# An antibody Fv against an enterochelin esterase N-terminal domain

The surface our binder covers is centred on a loop, where a proline sits beside a negatively charged glutamate, and it extends to a nearby helix. It belongs to an enterochelin esterase N-terminal domain-containing protein from Enterobacteriaceae, and our sequence may be just one domain.

Here is the target: MLNMQQHPSAIASLRNQLAAGHIANLTDFWREAESLNVPLVTPVEGAEDEREVTFLWRARHPLQGVYLRLNRVTDKEHVEKGMMSALPETDIWTLTLRLPASYCGSYSLLEIPRHYG

And here is the starting Fv: VH: EVQLVESGGGLIQPGGSLRLSCSASEFTFSKYWMTWVRQAPGKGLEWVSIITRIGQIFYADSVKGRFSISRDDSRNTLYLQMNSLRAEDTAVYYCARANWKYKGLSLIVASDIWGQGTMVTVSS VL: QSALTQPPSASGSPGQSVTISCTGTRSDILRKNYVSWYQQHPGKAPKLIISENSKRASGVPARFSGSKSGNRASLTVSGLQTEDEADYYCSSYILQPNELVFGTGTKVTVL

Predicted structure:
Amino acid sequence: MLNMQQHPSAIASLRNQLAAGHIANLTDFWREAESLNVPLVTPVEGAEDEREVTFLWRARHPLQGVYLRLNRVTDKEHVEKGMMSALPETDIWTLTLRLPASYCGSYSLLEIPRHYG
Amino acid sequence: EVQLVESGGGLIQPGGSLRLSCSASEFTFSKYWMTWVRQAPGKGLEWVSIITRIGQIFYADSVKGRFSISRDDSRNTLYLQMNSLRAEDTAVYYCARANWKYKGLSLIVASDIWGQGTMVTVSS
Amino acid sequence: QSALTQPPSASGSPGQSVTISCTGTRSDILRKNYVSWYQQHPGKAPKLIISENSKRASGVPARFSGSKSGNRASLTVSGLQTEDEADYYCSSYILQPNELVFGTGTKVTVL
Repeated sequence: MLNMQQHPSAIASLRNQLAAGHIANLTDFWREAESLNVPLVTPVEGAEDEREVTFLWRARHPLQGVYLRLNRVTDKEHVEKGMMSALPETDIWTLTLRLPASYCGSYSLLEIPRHYG
Repeated sequence: EVQLVESGGGLIQPGGSLRLSCSASEFTFSKYWMTWVRQAPGKGLEWVSIITRIGQIFYADSVKGRFSISRDDSRNTLYLQMNSLRAEDTAVYYCARANWKYKGLSLIVASDIWGQGTMVTVSS
Repeated sequence: QSALTQPPSASGSPGQSVTISCTGTRSDILRKNYVSWYQQHPGKAPKLIISENSKRASGVPARFSGSKSGNRASLTVSGLQTEDEADYYCSSYILQPNELVFGTGTKVTVL
């Protein structure tokens, strides 16, 4: 379930790890991420009625994609909106969306596996 | 000297396939991202695909599902398998070495070494 | 269609300055991302001249300078010389959805 409560200091810790350009210790990153309520919610500068919401997924094996089903936001007419992006050089997949601060809904994630013949 | 050399271009009919190769020399190939960038005659640069050091792959929408990038670090070679070719795929295809750097939540990617290009012509 | 727009041409006389703009088609593209610039002479491969908005690549003369403010990046060529006549492309990497983008290109003519 999505919680729109902001986590400014904990989010800063994860942002610092990403900003280092090398998430050399992904185990520490994920331990920290698990201690937070994922997704991560941050304010939008200049828009108090909106939030930036960052969803995270840990790839345990190579994936072709990860799709976010976000109730009343993503749908089959806008499939690209729910497609998450890999953070290059890591096992992290992310998607950042701008949502109303009043948003209330559920979400789920679908892995799209890689197939080799 | 640091060098990239593309090969495998040529004339092919629509619907056909070609495989491009890019041979790298005089740098540690496995430490870099590699990219394909194409340029249709008289047109601008268009990114095609990129492959990271650890094998993550991204494609331009125009080639998804038809093109496949790969790398063989033991042979210092980058590949582009091009299937279901169309006339609009006609271009010079460049292989390029890319550096990457995270700065904050942004990723800086810059292609500092380029090959000479190989021409692909898709025509009846 | 590219997410980065440049004027199709620019010109100047030798010794003058030319400035080329690069603008994101969405208002936050370059506000959130860094810009590289490439020079391409006719029949030649592109050459990196600027990365990280303003960092000159090795061997690039100091008359090339780059800057970024908001959703607009600029490449300035001061002390324009005849060999600066070329096509120039801005470029940026966008993490969501992981794509490398090139601008529409600008042909610089030295009069």

Numbering is sequential along each chain. Binder residues carry the label VH or VL, and unlabelled residues are the target's. Nothing here has been tested at the bench, so every structure and every change in binding is a model's prediction.

## 1. VH Tyr102Ile / VL Asn98Trp

We begin with two backbone hydrogen bonds. VH Tyr102 bonds to Pro88 and touches Gly21, while VL Asn98 bonds to Ala86 and rests on Pro88. The variant is predicted to bind far more weakly, with no dependable placement on the target. Losing either bond could contribute, and we keep the starting Fv as our working design.

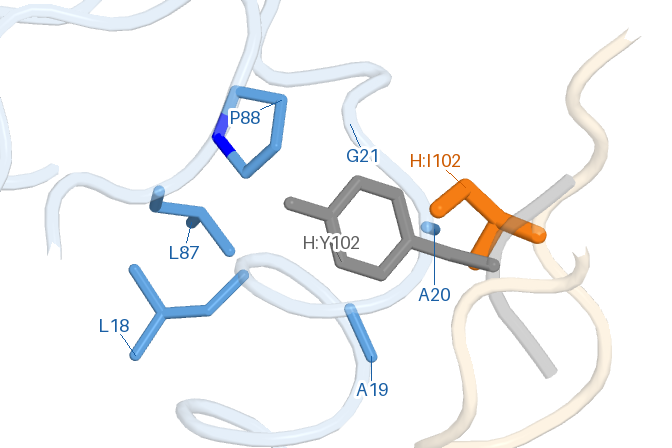
VH Tyr102Ile near Gly21 and Pro88, with the old side chain gray, the new one orange and target residues blue. Each close-up shows one of several predicted models, with close polar atoms joined by dashes; the text goes by what most predictions agree on, which may be fewer bonds.

## 2. VH Leu105Phe / VL Leu95Phe

VH Leu105, in CDR-H3, touches Leu18 on the helix. VL Leu95, in CDR-L3, lies against Leu87 and Pro88, and its backbone bonds to Ser85. With both made aromatic, the Fv is predicted to bind worse. VH Phe105 adds Arg15, and VL Phe95 covers Ser85, Ala86, Leu87 and Thr94. But the Ser85 bond goes, and VL positions 95 and 98 both leave Pro88, which may outweigh the gains.

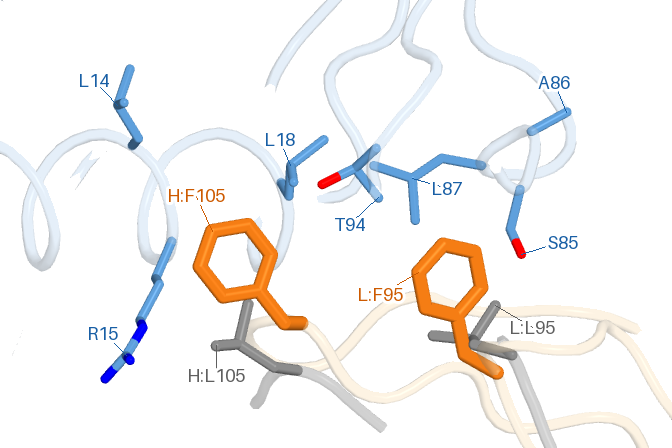
VL Leu95Phe and VH Leu105Phe, with Arg15, Leu18, Leu87 and Thr94.

## 3. VH Trp100Tyr / VH Leu105Phe / VL Lys32Ser

VH Trp100 lies against Glu89, VH Leu105 touches Leu18, and VL Lys32 forms a salt bridge with Glu52. These substitutions are predicted to be tolerated, without a gain, so we leave them behind. VH Tyr100 still meets Glu89, VH Phe105 spreads over Ile11, Leu14, Arg15 and Leu18, and VL Ser32 makes no lasting contact. The bridge seems dispensable or compensated, and VL Leu95Phe becomes the likelier culprit in step 2.

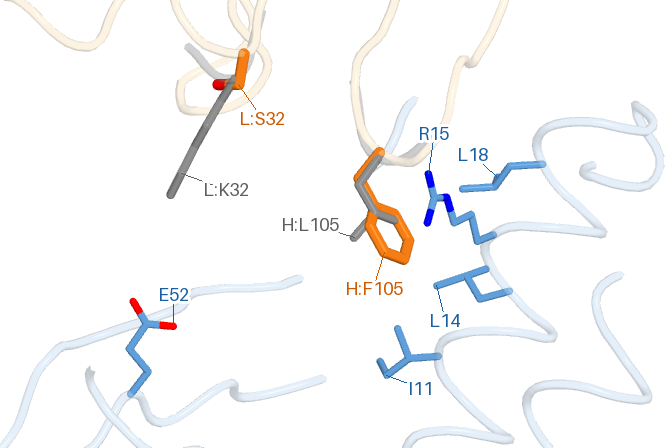
VH Leu105Phe and VL Lys32Ser, with Ile11, Leu14, Arg15, Leu18 and Glu52.

## 4. VH Arg53Glu / VL Gln96Lys

In CDR-H2, VH Arg53 holds Glu89 through a salt bridge, packing and a backbone hydrogen bond. VL Gln96 touches the target's Leu95 and bonds to the Thr96 backbone. The pair is predicted to be severely damaging, and no reliable complex emerges. Repulsion between the new glutamate and Glu89 is a plausible cause.

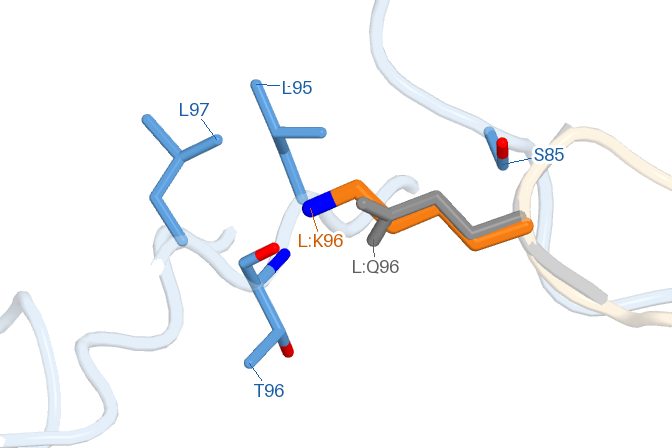
VL Gln96Lys laid onto the earlier pose, near the target's Leu95 and Thr96.

## 5. VH Gln56Asp / VH Gly104Arg / VL Leu95Ala

VH Gln56 rests on Pro88 and bonds to the backbone of Glu89 and Thr90. VH Gly104 grazes Leu18 and Ala19, and VL Leu95 covers Leu87 and Pro88. This Fv is predicted to bind much worse. Its position is uncertain, but aspartate would bring negative charge near Glu89, and alanine would offer less packing.

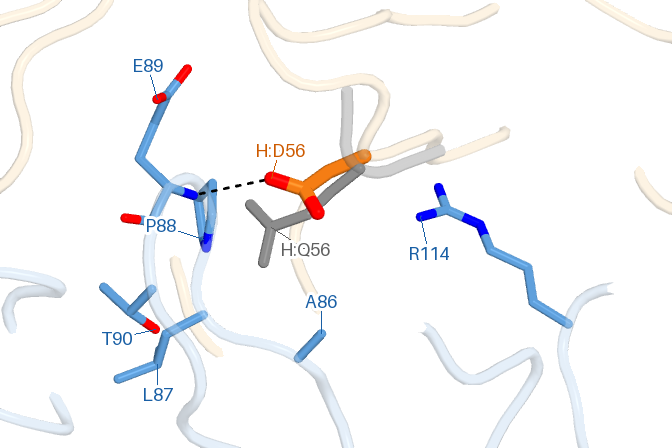
VH Gln56Asp beside Pro88, Glu89 and Thr90.

## 6. VH Arg53His / VL Lys32Arg / VL Asn98Phe

Here we change the salt-bridge partners of Glu89 and Glu52, along with the asparagine bonded to Ala86. Binding is predicted to be far weaker, and the contacts cannot be trusted. Histidine, shorter and mostly neutral, probably cannot replace arginine's bridge, and a phenyl ring cannot supply the amide's hydrogen bond.

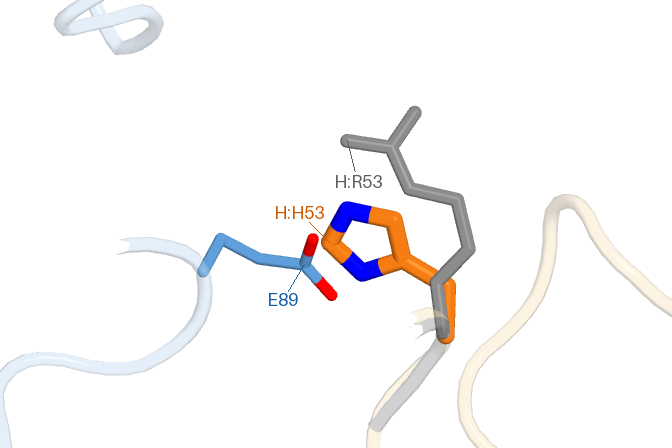
VH Arg53His laid onto the earlier pose, beside Glu89.

## 7. VH Thr52Phe / VH Arg53Gln / VH Tyr102Asn

All three face the central loop: VH Thr52 brushes it, VH Arg53 pairs with Glu89, and VH Tyr102 bonds to Pro88. The combination is predicted to be very damaging, leaving no clear arrangement. Crowding by phenylalanine, the missing charge and asparagine's shorter reach are all possible reasons.

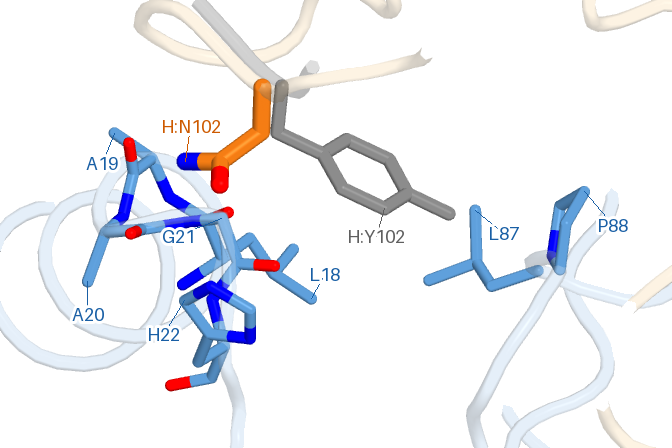
VH Tyr102Asn on the earlier pose, near Leu18, Gly21 and Pro88.

## 8. VH Ile54Gly / VH Leu105Arg / VL Gln96Tyr

VH Ile54 flanks Glu89, VH Leu105 meets Leu18, and VL Gln96 bonds to Thr96. The result is predicted to bind much more weakly and has no settled orientation. Glycine presumably removes packing, while arginine would put positive charge near Arg15.

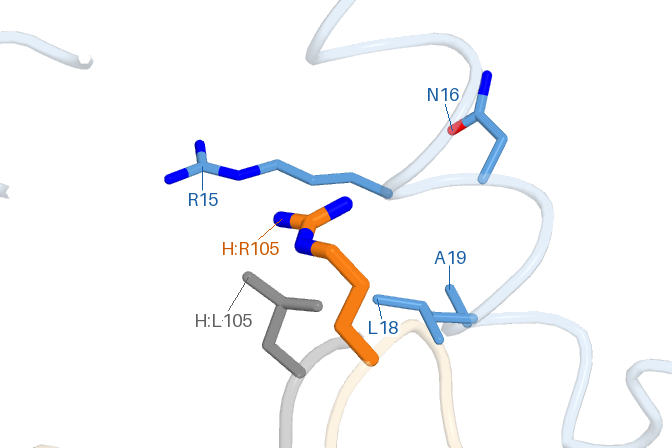
VH Leu105Arg on the earlier pose, near Arg15 and Leu18.

## 9. VH Gln56Leu / VH Leu107Ile / VL Tyr93Arg

Now consider three neighbours of Pro88, of which VL Tyr93 makes only glancing contact. Replacing them is predicted to be highly damaging. We have no trustworthy contacts to explain it, though leucine's side chain cannot hydrogen-bond to the loop as glutamine's does.

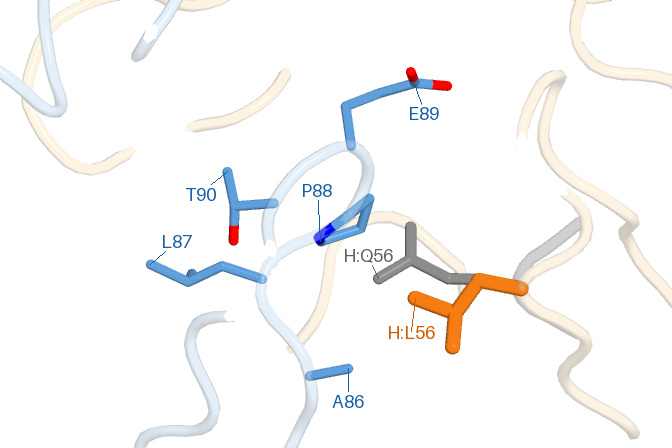
VH Gln56Leu on the earlier pose, beside Pro88, Glu89 and Thr90.

## 10. VH Trp33Phe / VL Ile29Val / VL Gln96Asn

VH Trp33, in CDR-H1, covers Pro88 and Glu89 and hydrogen-bonds to the latter. VL Ile29 has no regular partner, and VL Gln96 bonds to Thr96. The variant is predicted to bind about as well, and the working design stays. VH Phe33 keeps the packing without the bond, VL Asn96 bonds to Ser85 instead, and the VH Ile54 backbone gains a bond to Glu89. The ring at VH position 33 may therefore matter more than its hydrogen bond.

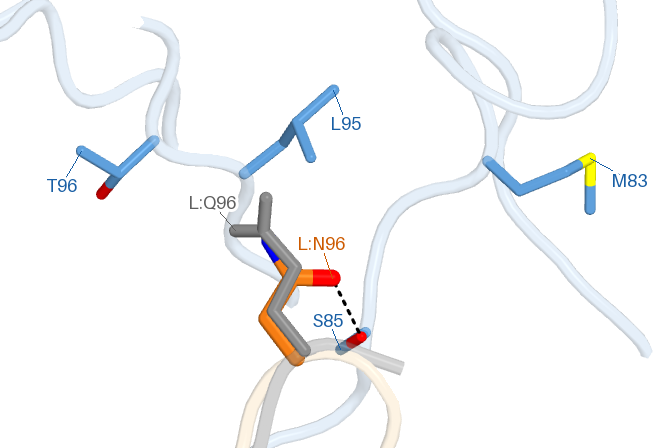
VL Gln96Asn with the target's Ser85, Leu95 and Thr96.

## 11. VH Arg53Asn / VH Gly55Asn / VH Leu105Met

VH Arg53 pairs with Glu89, VH Gly55 makes no persistent contact, and VH Leu105 touches Leu18. This version is predicted to bind far worse, with its placement unresolved. Every replacement of VH Arg53 so far accompanies a large loss, which points to the salt bridge without isolating it.

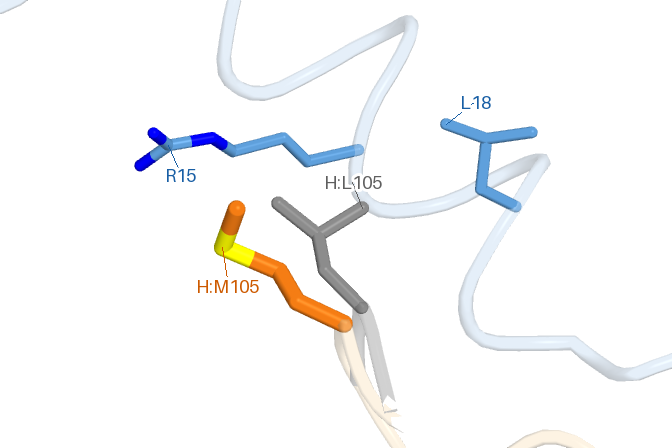
VH Leu105Met on the earlier pose, near Arg15 and Leu18.

## 12. VH Trp33Arg / VH Tyr102Ser

Both aromatic residues hydrogen-bond to the loop, VH Trp33 at Glu89 and VH Tyr102 at Pro88. Without them the Fv is predicted to bind far more weakly, and no convincing complex appears. Arginine might attract Glu89, but apparently that cannot make up for losing both rings.

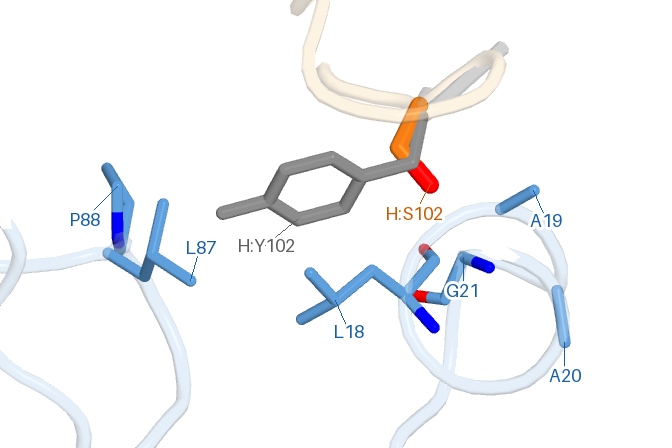
VH Tyr102Ser on the earlier pose, near Gly21 and Pro88.

## 13. VH Thr52Gln / VH Trp100Asp / VH Leu107Ile

VH Thr52 skims the loop, VH Trp100 leans on Glu89, and VH Leu107 on Pro88. The step is predicted to be strongly damaging, and the geometry is unclear. Aspartate lacks the ring that tyrosine preserves and may repel Glu89, though the other substitutions could contribute.

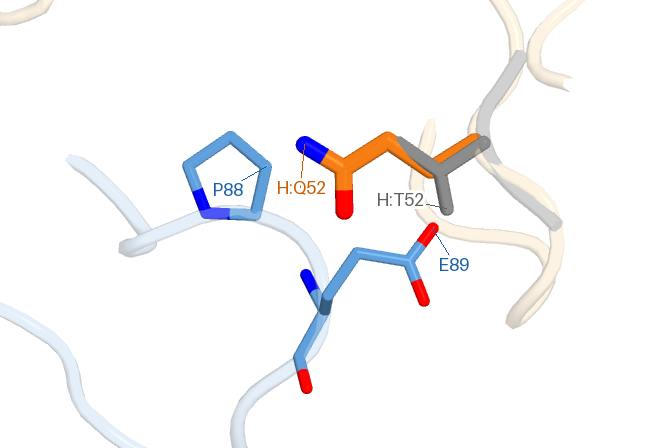
VH Thr52Gln on the earlier pose, beside Pro88 and Glu89.

## 14. VH Gly55Met / VH Gly104Asp

Two glycines acquire side chains. VH Gly55 has no stable partner, and VH Gly104 grazes Leu18 and Ala19. The pair is predicted to be advantageous, and this becomes our working design. VH Met55 just reaches Arg114, VH Asp104 brushes Arg15, and VH Leu105 moves from Leu18 to Leu14. Attraction between aspartate and Arg15 may help, but such light contacts do not fully explain the gain.

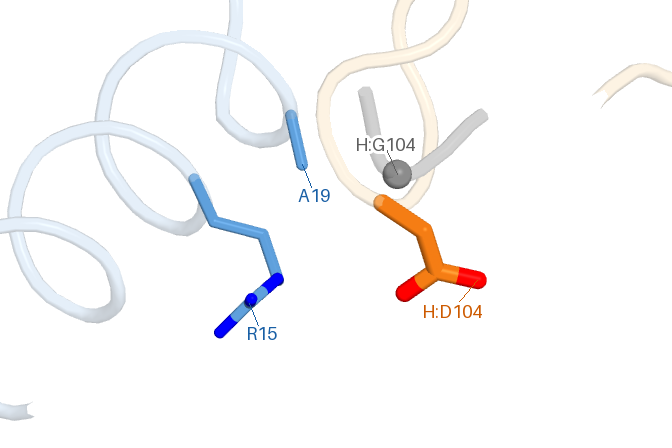
VH Gly104Asp near Arg15 and Ala19.

## 15. VH Gln56His / VH Ile57Asp / VL Gln96Leu

VH Gln56 bonds to the backbone of Glu89 and Thr90, VH Ile57 has no lasting contact, and VL Gln96 meets the target's Leu95 and Thr96. The variant is predicted to bind more tightly, so we carry all three forward.

VH His56 keeps the Glu89 backbone bond while lying against Ala86, Pro88 and Glu89. VL Leu96 nestles among Met1, Leu2, Leu87 and Thr94, bonding backbone to backbone with Met1. VH Thr52 also settles against Glu89, and VH Met55 against Arg114. Leucine probably suits its largely nonpolar patch, and histidine combines a ring with hydrogen bonding, but we cannot divide the credit.

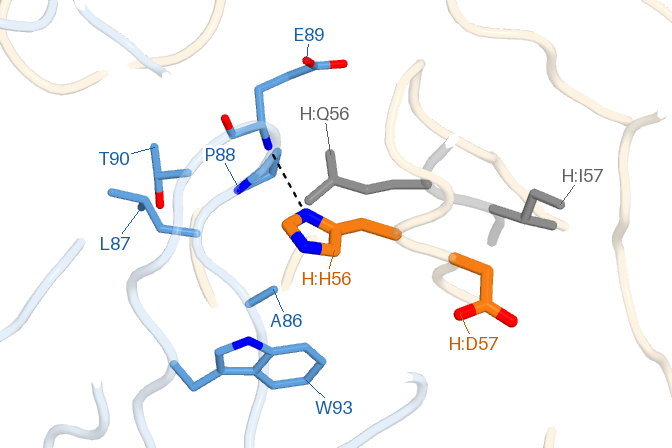
VH Gln56His and VH Ile57Asp, with Ala86, Pro88, Glu89 and Trp93.

## 16. VH His56Asn / VH Trp100Met / VH Ser106Phe

VH His56 lies along the loop, VH Trp100 now touches Ile23 and Glu89, and VH Ser106 has no regular partner. This Fv is predicted to bind worse than the working design, which we keep. VH Asn56 retains the hydrogen bond but loses the packing, VH Met100 only skims Glu89, and VH Thr52 slips off it. VH Phe106 gains Ala20 and VH Asp57 bridges to Arg114, yet these seem not to repay a looser fit around the loop.

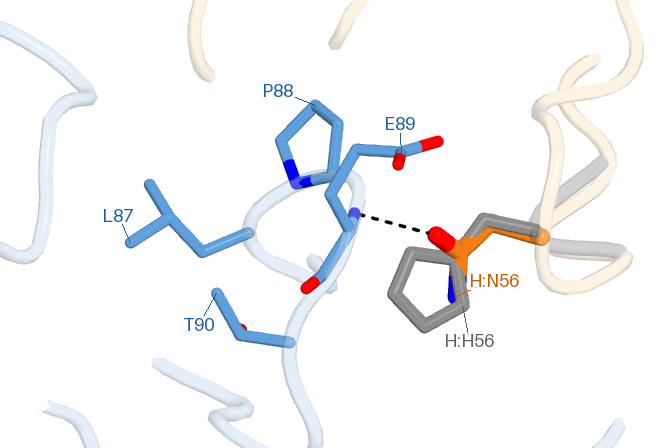
VH His56Asn beside Pro88 and Glu89, with the old binder laid onto the new pose.

## What this target wants

The best design comes from step 15 and carries VH Gly55Met / VH Gln56His / VH Ile57Asp / VH Gly104Asp / VL Gln96Leu. It is predicted to bind far better than the start, with a confidently modelled interface.

Here is its sequence: VH: EVQLVESGGGLIQPGGSLRLSCSASEFTFSKYWMTWVRQAPGKGLEWVSIITRIMHDFYADSVKGRFSISRDDSRNTLYLQMNSLRAEDTAVYYCARANWKYKDLSLIVASDIWGQGTMVTVSS VL: QSALTQPPSASGSPGQSVTISCTGTRSDILRKNYVSWYQQHPGKAPKLIISENSKRASGVPARFSGSKSGNRASLTVSGLQTEDEADYYCSSYILLPNELVFGTGTKVTVL

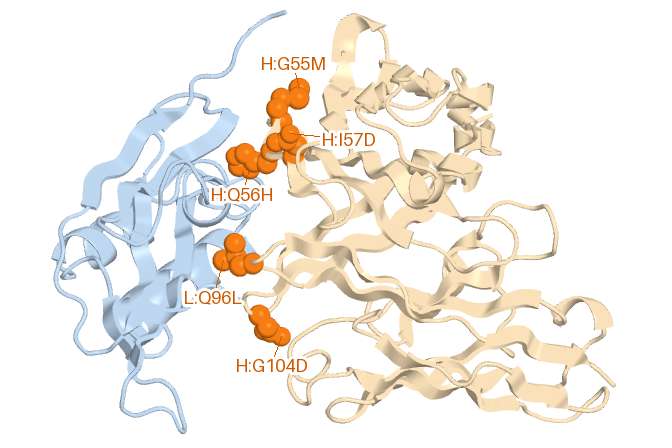
The final complex, with the target pale blue, the binder pale orange and side chains that differ from the start as orange spheres.

The predictions favor a binder that encloses Pro88 and Glu89. That means a positive VH Arg53, aromatic rings at VH positions 33, 100 and 102, and a residue that both packs and hydrogen-bonds at VH position 56. VL Leu95 and VH Leu107 cover the proline, while VL Asn98 holds the neighbouring backbone.

Around that core, they favor leucine at VL position 96 for the patch at Met1, Leu2 and Leu87, a hydrophobic VH position 105 against the helix, and VH Met55 and VH Asp104 near Arg114 and Arg15. They disfavor acidic side chains facing Glu89, and trading loop packing for contacts at the edge. Since every step combines substitutions, each of these preferences remains an inference.